Side-chain swaps in a nanobody modelled against a bacterial isomerase

The target was 5-carboxymethyl-2-hydroxymuconate Delta-isomerase from Pseudomonas aeruginosa.

Target sequence: MPHLVIEATANLRLETSPGELLEQANAALFASGQFGEADIKSRFVTLEAYRQGTAAVERAYLHACLSILDGRDAATRQALGESLCEVLAGAVAGGGEEGVQVSGGEEGVQV

Starting nanobody, numbered sequentially along the chain: EVQLVESGGGLVQAGGSLRLSCVASGITFPMATRAWYRQPPGNERDWVATIINDVTLYADSVKGRFTVSRDNAKNTLYLQMNSLEPEDTATYYCWDNKYRIWGQGTLVTVSS

Predicted structure:
């Protein structure tokens, strides 16, 4: 039951279309060996209202949240997060460092 | 042009060892997520092992026997296979997640 939500501020410029980004993210999750191919569900959400920090400067960010069933160890969860962050960083125009934050994480969901 | 080339396959007796290599060319990013898969004769391709940065993940069937590693300076992914069993007979493929490409495969045959 892996569910991935990628959220991007509306001002963010991507080198990769949202569809391609979701495809790359799903491929990364599948390559981890942790999930059945058809069980991986992802969506992309454009944030129309957003704020990063308190400074009077325009910023953008990209965030992935992976929701998975409980029971995986910390090393596995870290690897999933790192794999997603690799995909996100590759999608951001200009290499993703200047004025853009990329983050990702996972949440254990008990049934 | 991005290419993955596997090597090191062959015929080995049960209990033996082999080390597979996957050399990547045309890739300049050393931190790409890479994986090993295998396809037993007449069956579907199965996941074997993945390396993400410094973290390694293994299928239950190979844990303790197989080790994935890489040498970023040589752009090479390795799979050390120990205590081989006839059930490990398969064509082994290297996978690069960034470019979503496969290598050509290298055949491993484990005789009893």
């Amino acid at each position: 039951m892996p569910h991935l939500v990628i959220e991007a501020t509306a001002n963010l410029r991507l080198e990769t279309s949202p569809g391609e980004l979701l495809e790359q993210a799903n491929a990364a999750l599948f390559a981890s060996g942790q999930f059945g191919e058809a069980d991986i569900k992802s969506r992309f959400v454009t944030l129309e209202a957003y704020r990063q920090g308190t400074a009077a400067v325009e910023r953008a960010y990209l965030h992935a949240c992976l929701s998975i069933l409980d029971g995986r160890d910390a090393a596995t969860r870290q690897a999933l997060g790192e794999s997603l962050c690799e995909v996100l960083a590759g999608a951001v125009a200009g290499g993703g460092e200047e004025g853009v934050q990329v983050s990702g994480g996972e949440e254990g969901v008990q049934v | 042009e991005v290419q993955l080339v596997e090597s090191g396959g062959g015929l080995v007796q049960a209990g033996g060892s082999l080390r597979l290599s996957c050399v990547a060319s045309g890739i300049t990013f050393p931190m790409a997520t890479r994986a090993w898969y295998r396809q037993p004769p007449g069956n579907e391709r199965d996941w074997v092992a993945t390396i993400i940065n410094d973290v390694t993940l293994y299928a239950d069937s190979v844990k303790g026997r197989f080790t994935v590693s890489r040498d970023n300076a040589k752009n090479t992914l390795y799979l050390q296979m120990n205590s081989l069993e006839p059930e490990d007979t398969a064509t082994y493929y290297c996978w690069d997640n960034k470019y979503r490409i496969w290598g050509q495969g290298t055949l491993v045959t484990v005789s009893s």

All structures and binding outcomes described here came from a model, and none was measured.

With P30S in CDR1 and N97L in CDR3, the predicted complex seemed more tightly bound than the starting one. Binder position 30 made no lasting contact as either proline or serine. At position 97, asparagine had hydrogen bonded to the backbone of target A28, whereas leucine lay against A28, E86 and V87. A nonpolar side chain plausibly suited that alanine and valine, although the swaps could not be credited separately. This mutant became the current lead.

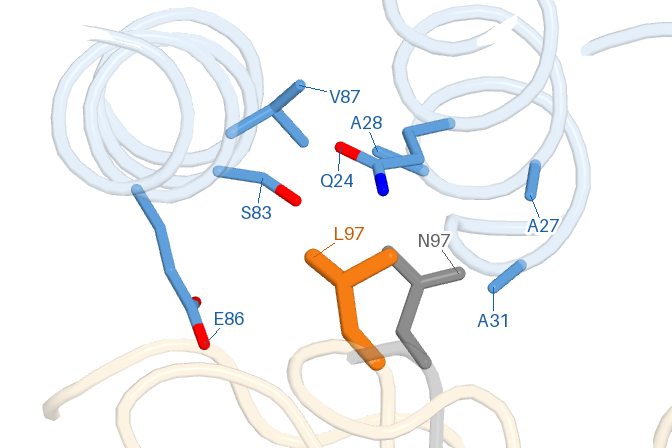
The N97L swap near target A28, E86 and V87, with the old side chain gray, the new one orange and target residues blue. Each close-up shows one of several predicted models, with close polar atoms joined by dashes; the description keeps to bonds found in a majority of the models.

Predicted affinity after T33I in CDR1 turned out lower than the current lead's. Threonine had hydrogen bonded to target S83 and E86, engaging the glutamate through its backbone as well. Isoleucine, which has no hydroxyl, merely rested against S83, and the missing bonds probably explained the decline. The swap was dropped.

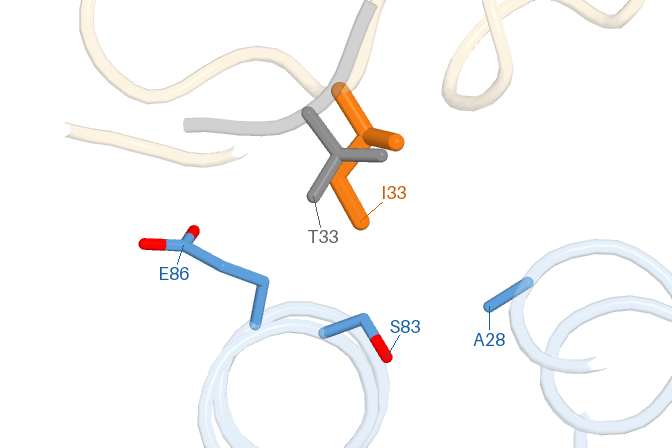
The T33I swap beside target S83 and E86.

The binder with N53S in CDR2 and R100K in CDR3 was expected to bind less avidly than the current lead. The shorter serine scarcely reached target E82, to which asparagine had hydrogen bonded. Arginine had formed salt bridges with target E20 and E23 and touched Q24, but lysine, with its more compact charged group, held only E23. Either loss could have mattered, and neither swap was kept.

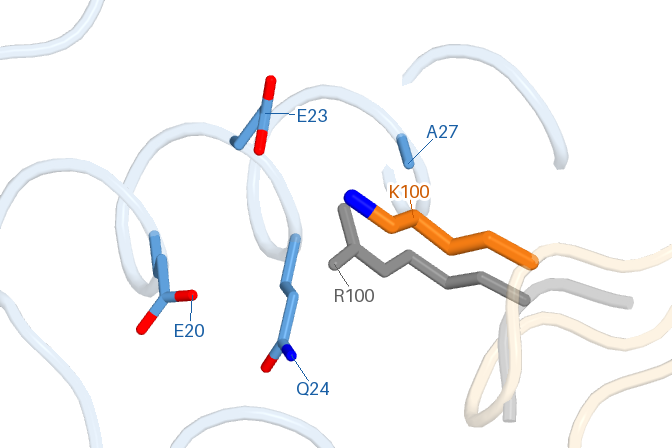
The R100K swap among target E20, E23 and Q24.

With A32N in CDR1, the modelled complex seemed about as tightly bound as before. Alanine and asparagine both only grazed target E86, so the added amide apparently found little to do. The current lead stood.

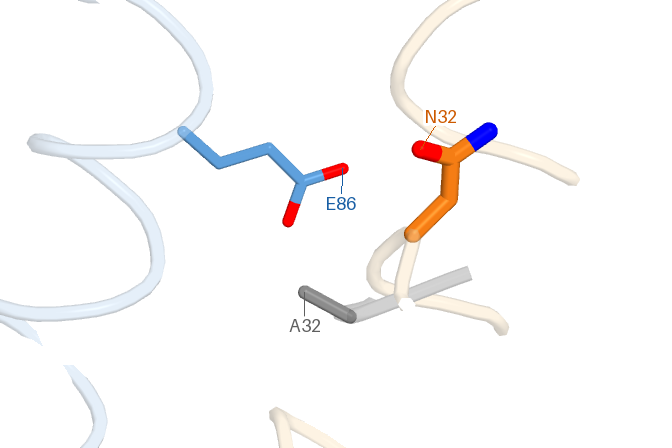
The A32N swap next to target E86.

Computed affinity following L57V in CDR2 and R100V came out lower. Valine at 57 still met target S32, but the binder's framework residue W47 lost its contact there and its hydrogen bond to the backbone of target A31. Valine at 100 touched target Q24 but had no charge to pair with E20 or E23. Both sets of losses may have contributed, and the mutant was set aside.

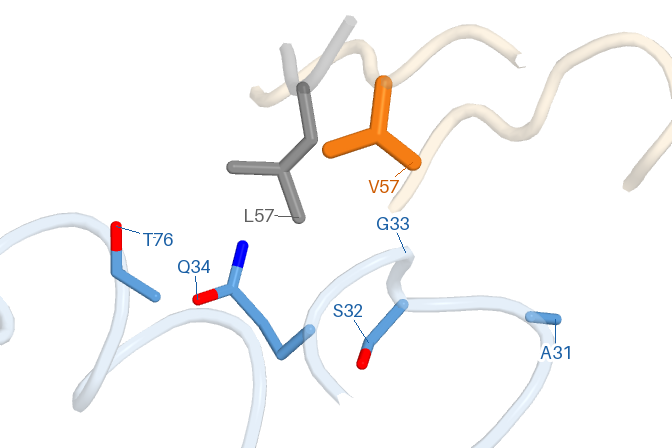
The L57V swap near target A31, S32 and G33.

A binder carrying L97P and R100P was predicted to hold the target less avidly than the current lead. Proline at 97 lay against target A27, A28 and A31 but left E86 and V87, while proline at 100 had no stable partner. Binder T33 also lost its bonds to target E86. Prolines restrict the backbone and may have reshaped CDR3, at a cost that new contacts from binder M31, A32 and Y37 did not appear to repay. Both were discarded.

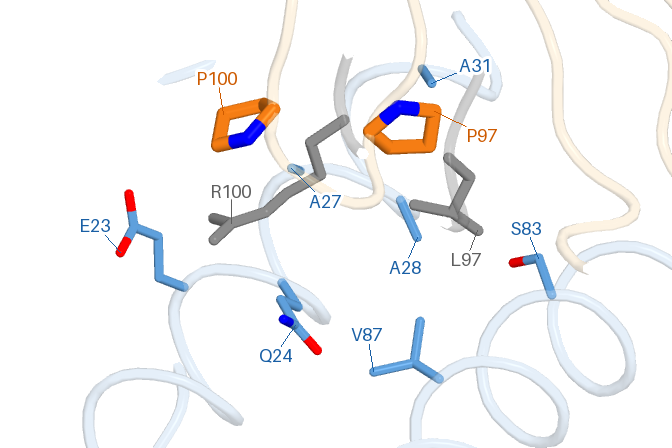
The L97P and R100P swaps facing target E23, Q24, A27 and A28.

With L57F and L97R, the complex seemed far more loosely bound in the prediction. The model could not place this binder reliably, leaving no new contacts to read. A bulky ring by target S32 or a long, charged side chain by A28 and V87 might have been hard to accommodate. The current lead was retained.

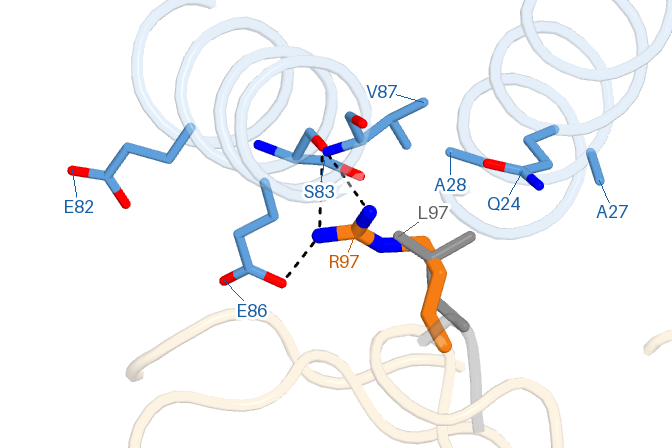
The L97R swap near target A28, E86 and V87.

Modelled affinity following L97S and R100I was lower. Of leucine's target partners, the small serine retained only A28. Isoleucine lay along target E23, Q24 and A27 without arginine's salt bridges, and binder T33 lost a hydrogen bond to target E86. Nonpolar contact at 100 apparently did not make up for these combined losses, and the pair was dropped.

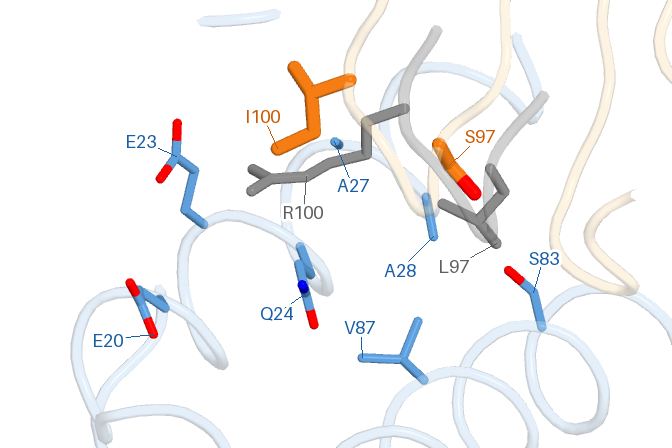
The L97S and R100I swaps with target E23, Q24, A27 and A28.

The binder with I52L in CDR2 was expected to bind far less avidly than the current lead. Isoleucine had fitted against A79 and S83 on a target helix, and its replacement left the docking uncertain. Since these side chains are isomers, the site probably depended on where the chain branched. Isoleucine stayed.

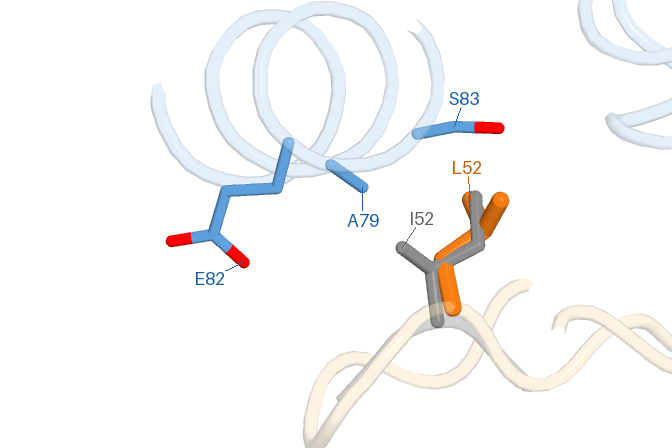
The I52L swap beside target A79, E82 and S83.

With T33N, the computed complex seemed much more loosely bound. Asparagine preserved a hydrogen bond to target S83 but none to E86, and binder L57, L97 and R100 each lost a contact too. Polarity alone therefore seemed insufficient where threonine's geometry had reached E86. The swap was not kept.

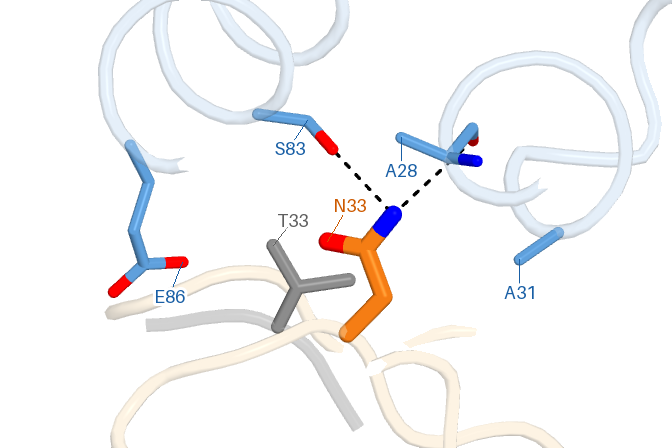
The T33N swap next to target S83 and E86.

Predicted affinity after T50M in CDR2 fell steeply. Threonine had sat against target A31 and hydrogen bonded to its backbone, whereas the mutant yielded no dependable arrangement. Methionine is longer and lacks the hydroxyl, so it may have both crowded the site and forfeited the bond. The current lead remained in place.

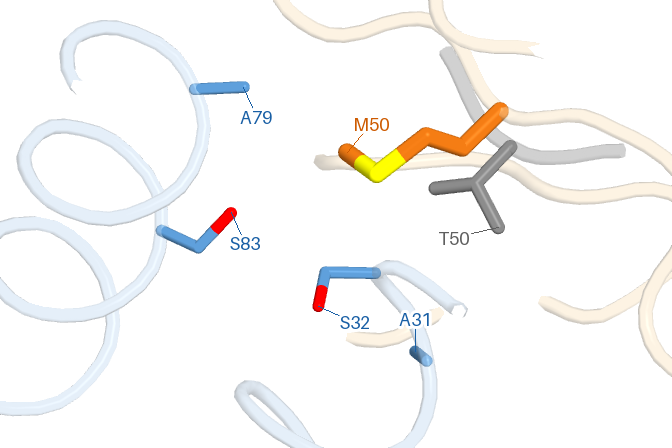
The T50M swap near target A31 and S32.

The binder with N53R was predicted to bind more avidly than the current lead. Asparagine's hydrogen bond to target E82 gave way to an arginine lying against that glutamate, and a positive charge on this acidic stretch of helix was a likely benefit. Binder R100 shifted its close contact from target Q24 to E23, and binder T33 lost its bond to target S83 while still holding E86. This mutant became the current lead.

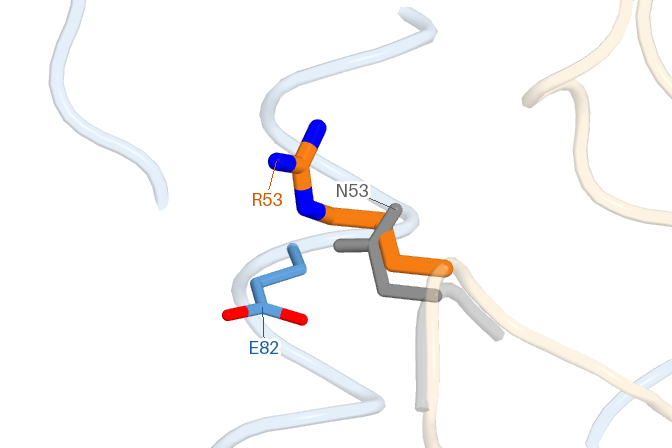
The N53R swap beside target E82.

With T33S and the CDR2 swap V55I, the modelled complex seemed far more loosely bound. Threonine had been bonded to target E86 and valine had touched target A79, but the new side chains could not be located with confidence. The result did not show which swap was responsible, and the pair was set aside.

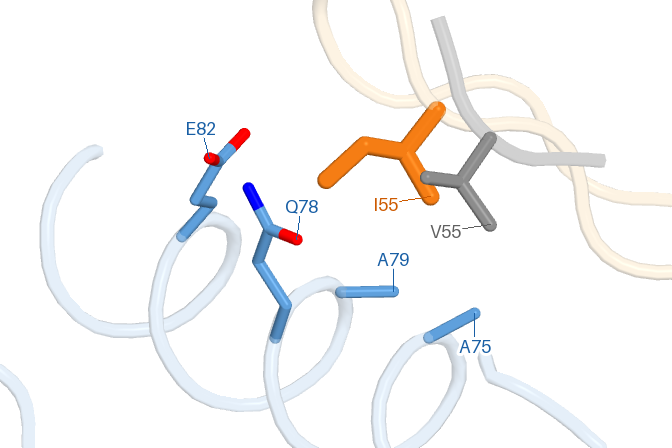
The V55I swap near target Q78, A79 and E82.

Computed affinity following L97N turned out much lower. In the current lead, leucine covered target A27 and A28 and bonded through its backbone to Q24. Asparagine touched only A28, while binder W95 came away from target A27 and A31 and binder I52 from target E82. This isolated reversal suggested that leucine supported a wider nonpolar patch, and it was retained.

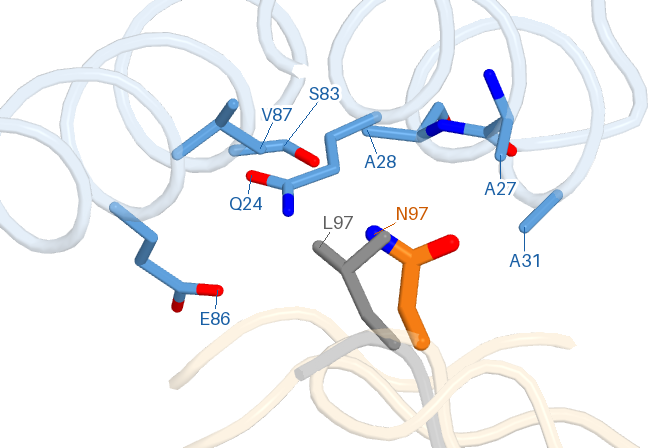
The L97N swap facing target Q24, A27 and A28.

The binder with V55I alone was expected to bind more avidly than the current lead. Isoleucine's extra carbon extended the contact from target A79 to Q78, probably covering more of the helix, and binder R100 gained a hydrogen bond to target Q24. The mutant became the current lead. Its result also implicated T33S in the earlier pair, hinting that position 33 needed threonine's methyl group as well as its hydroxyl.

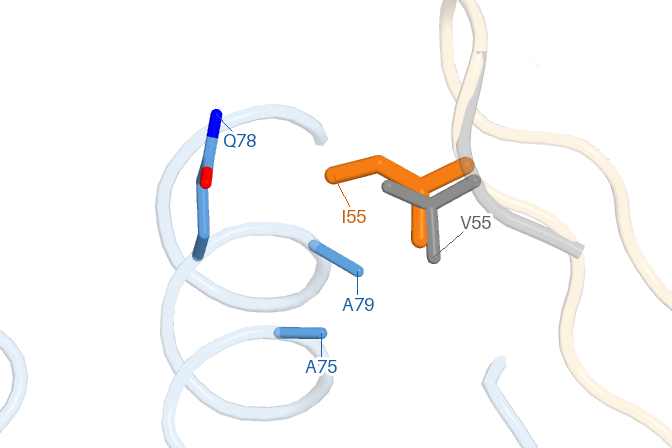
The V55I swap with target A75, Q78 and A79.

With A32S, the predicted complex seemed about as tightly bound as the current lead. Serine hydrogen bonded to target E86, which alanine had only brushed, but binder R100 lost its bond to target Q24. The changes may have cancelled, or a bond at this spot may have been worth little. Alanine stayed.

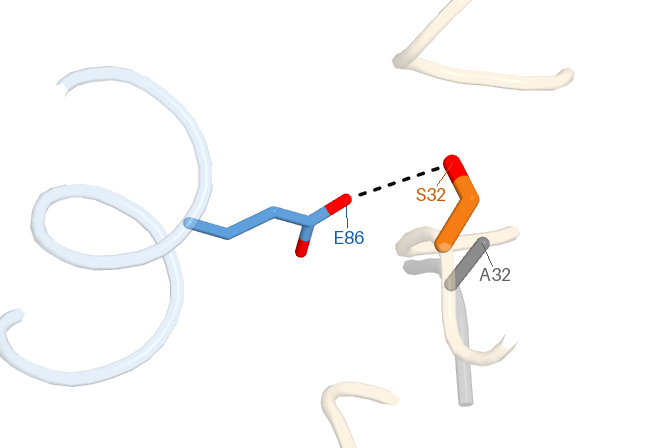
The A32S swap next to target E86.

Modelled affinity following T33I, now on the newer lead, was far lower. Isoleucine again traded the hydrogen bonds to target E86 for simple contact with S83, and binder L97, K98 and R100 all lost their bonds to target Q24. Binder R53 formed a salt bridge with target E86, but this apparently could not replace threonine's anchoring. The swap was dropped.

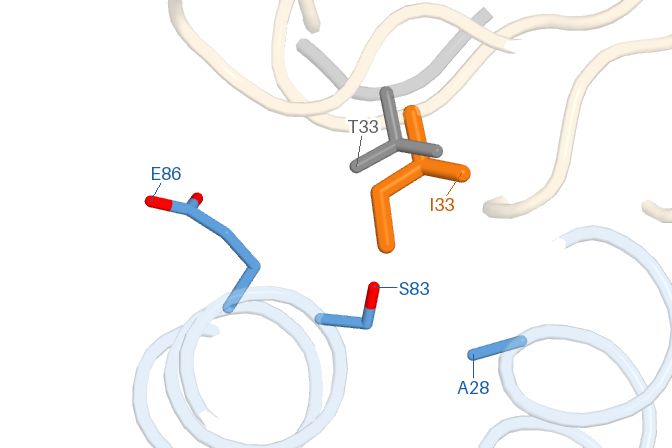
The T33I swap near target A28, S83 and E86.

The binder with T33I and L97N together was predicted to bind less avidly than the current lead. Isoleucine touched target S83 and E86 without hydrogen bonding, and binder W95 again left target A27 and A31. Asparagine did bond to the backbone of target Q24 and A28, and binder R53 paired with target E86. The decline was milder than either swap had caused alone, which the contacts did not fully explain. Neither was carried forward.

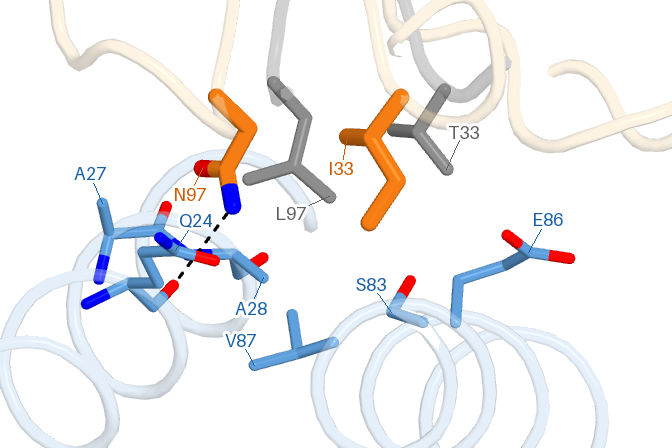
The L97N and T33I swaps with target Q24, A28, S83 and E86.

The best design overall combined P30S, N53R, V55I and N97L. It was predicted to bind far better than the starting nanobody, and its interface was modelled with confidence.

Final sequence: EVQLVESGGGLVQAGGSLRLSCVASGITFSMATRAWYRQPPGNERDWVATIIRDITLYADSVKGRFTVSRDNAKNTLYLQMNSLEPEDTATYYCWDLKYRIWGQGTLVTVSS

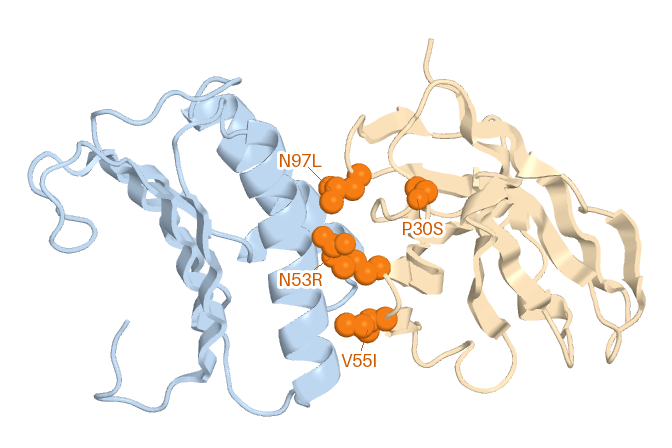
The whole final complex, with the target pale blue, the binder pale orange and the side chains that differ from the start as orange spheres.

Against this largely helical surface, the predictions favored close-fitting nonpolar side chains alongside precisely placed polar ones. The binder needed threonine at 33 to hydrogen bond with target E86, and did best with T50, which joined W47 in bonding to the backbone of target A31. Isoleucine suited binder positions 52 and 55, over the target helix from Q78 to S83, while binder L97 and W95 together covered target A27, A28 and A31. Arginine at 53 was favored for target E82, with which it formed a salt bridge in the final model. Binder R100, paired with target E23, and L57, against target S32, also seemed worth keeping, although both were only changed alongside other swaps.

The predictions argued against replacing binder T33, even with another polar residue, and against methionine at 50, leucine at 52 and asparagine at 97. Mutants with prolines at 97 and 100 also fared worse, while small polar swaps at binder position 32 brought no predicted gain.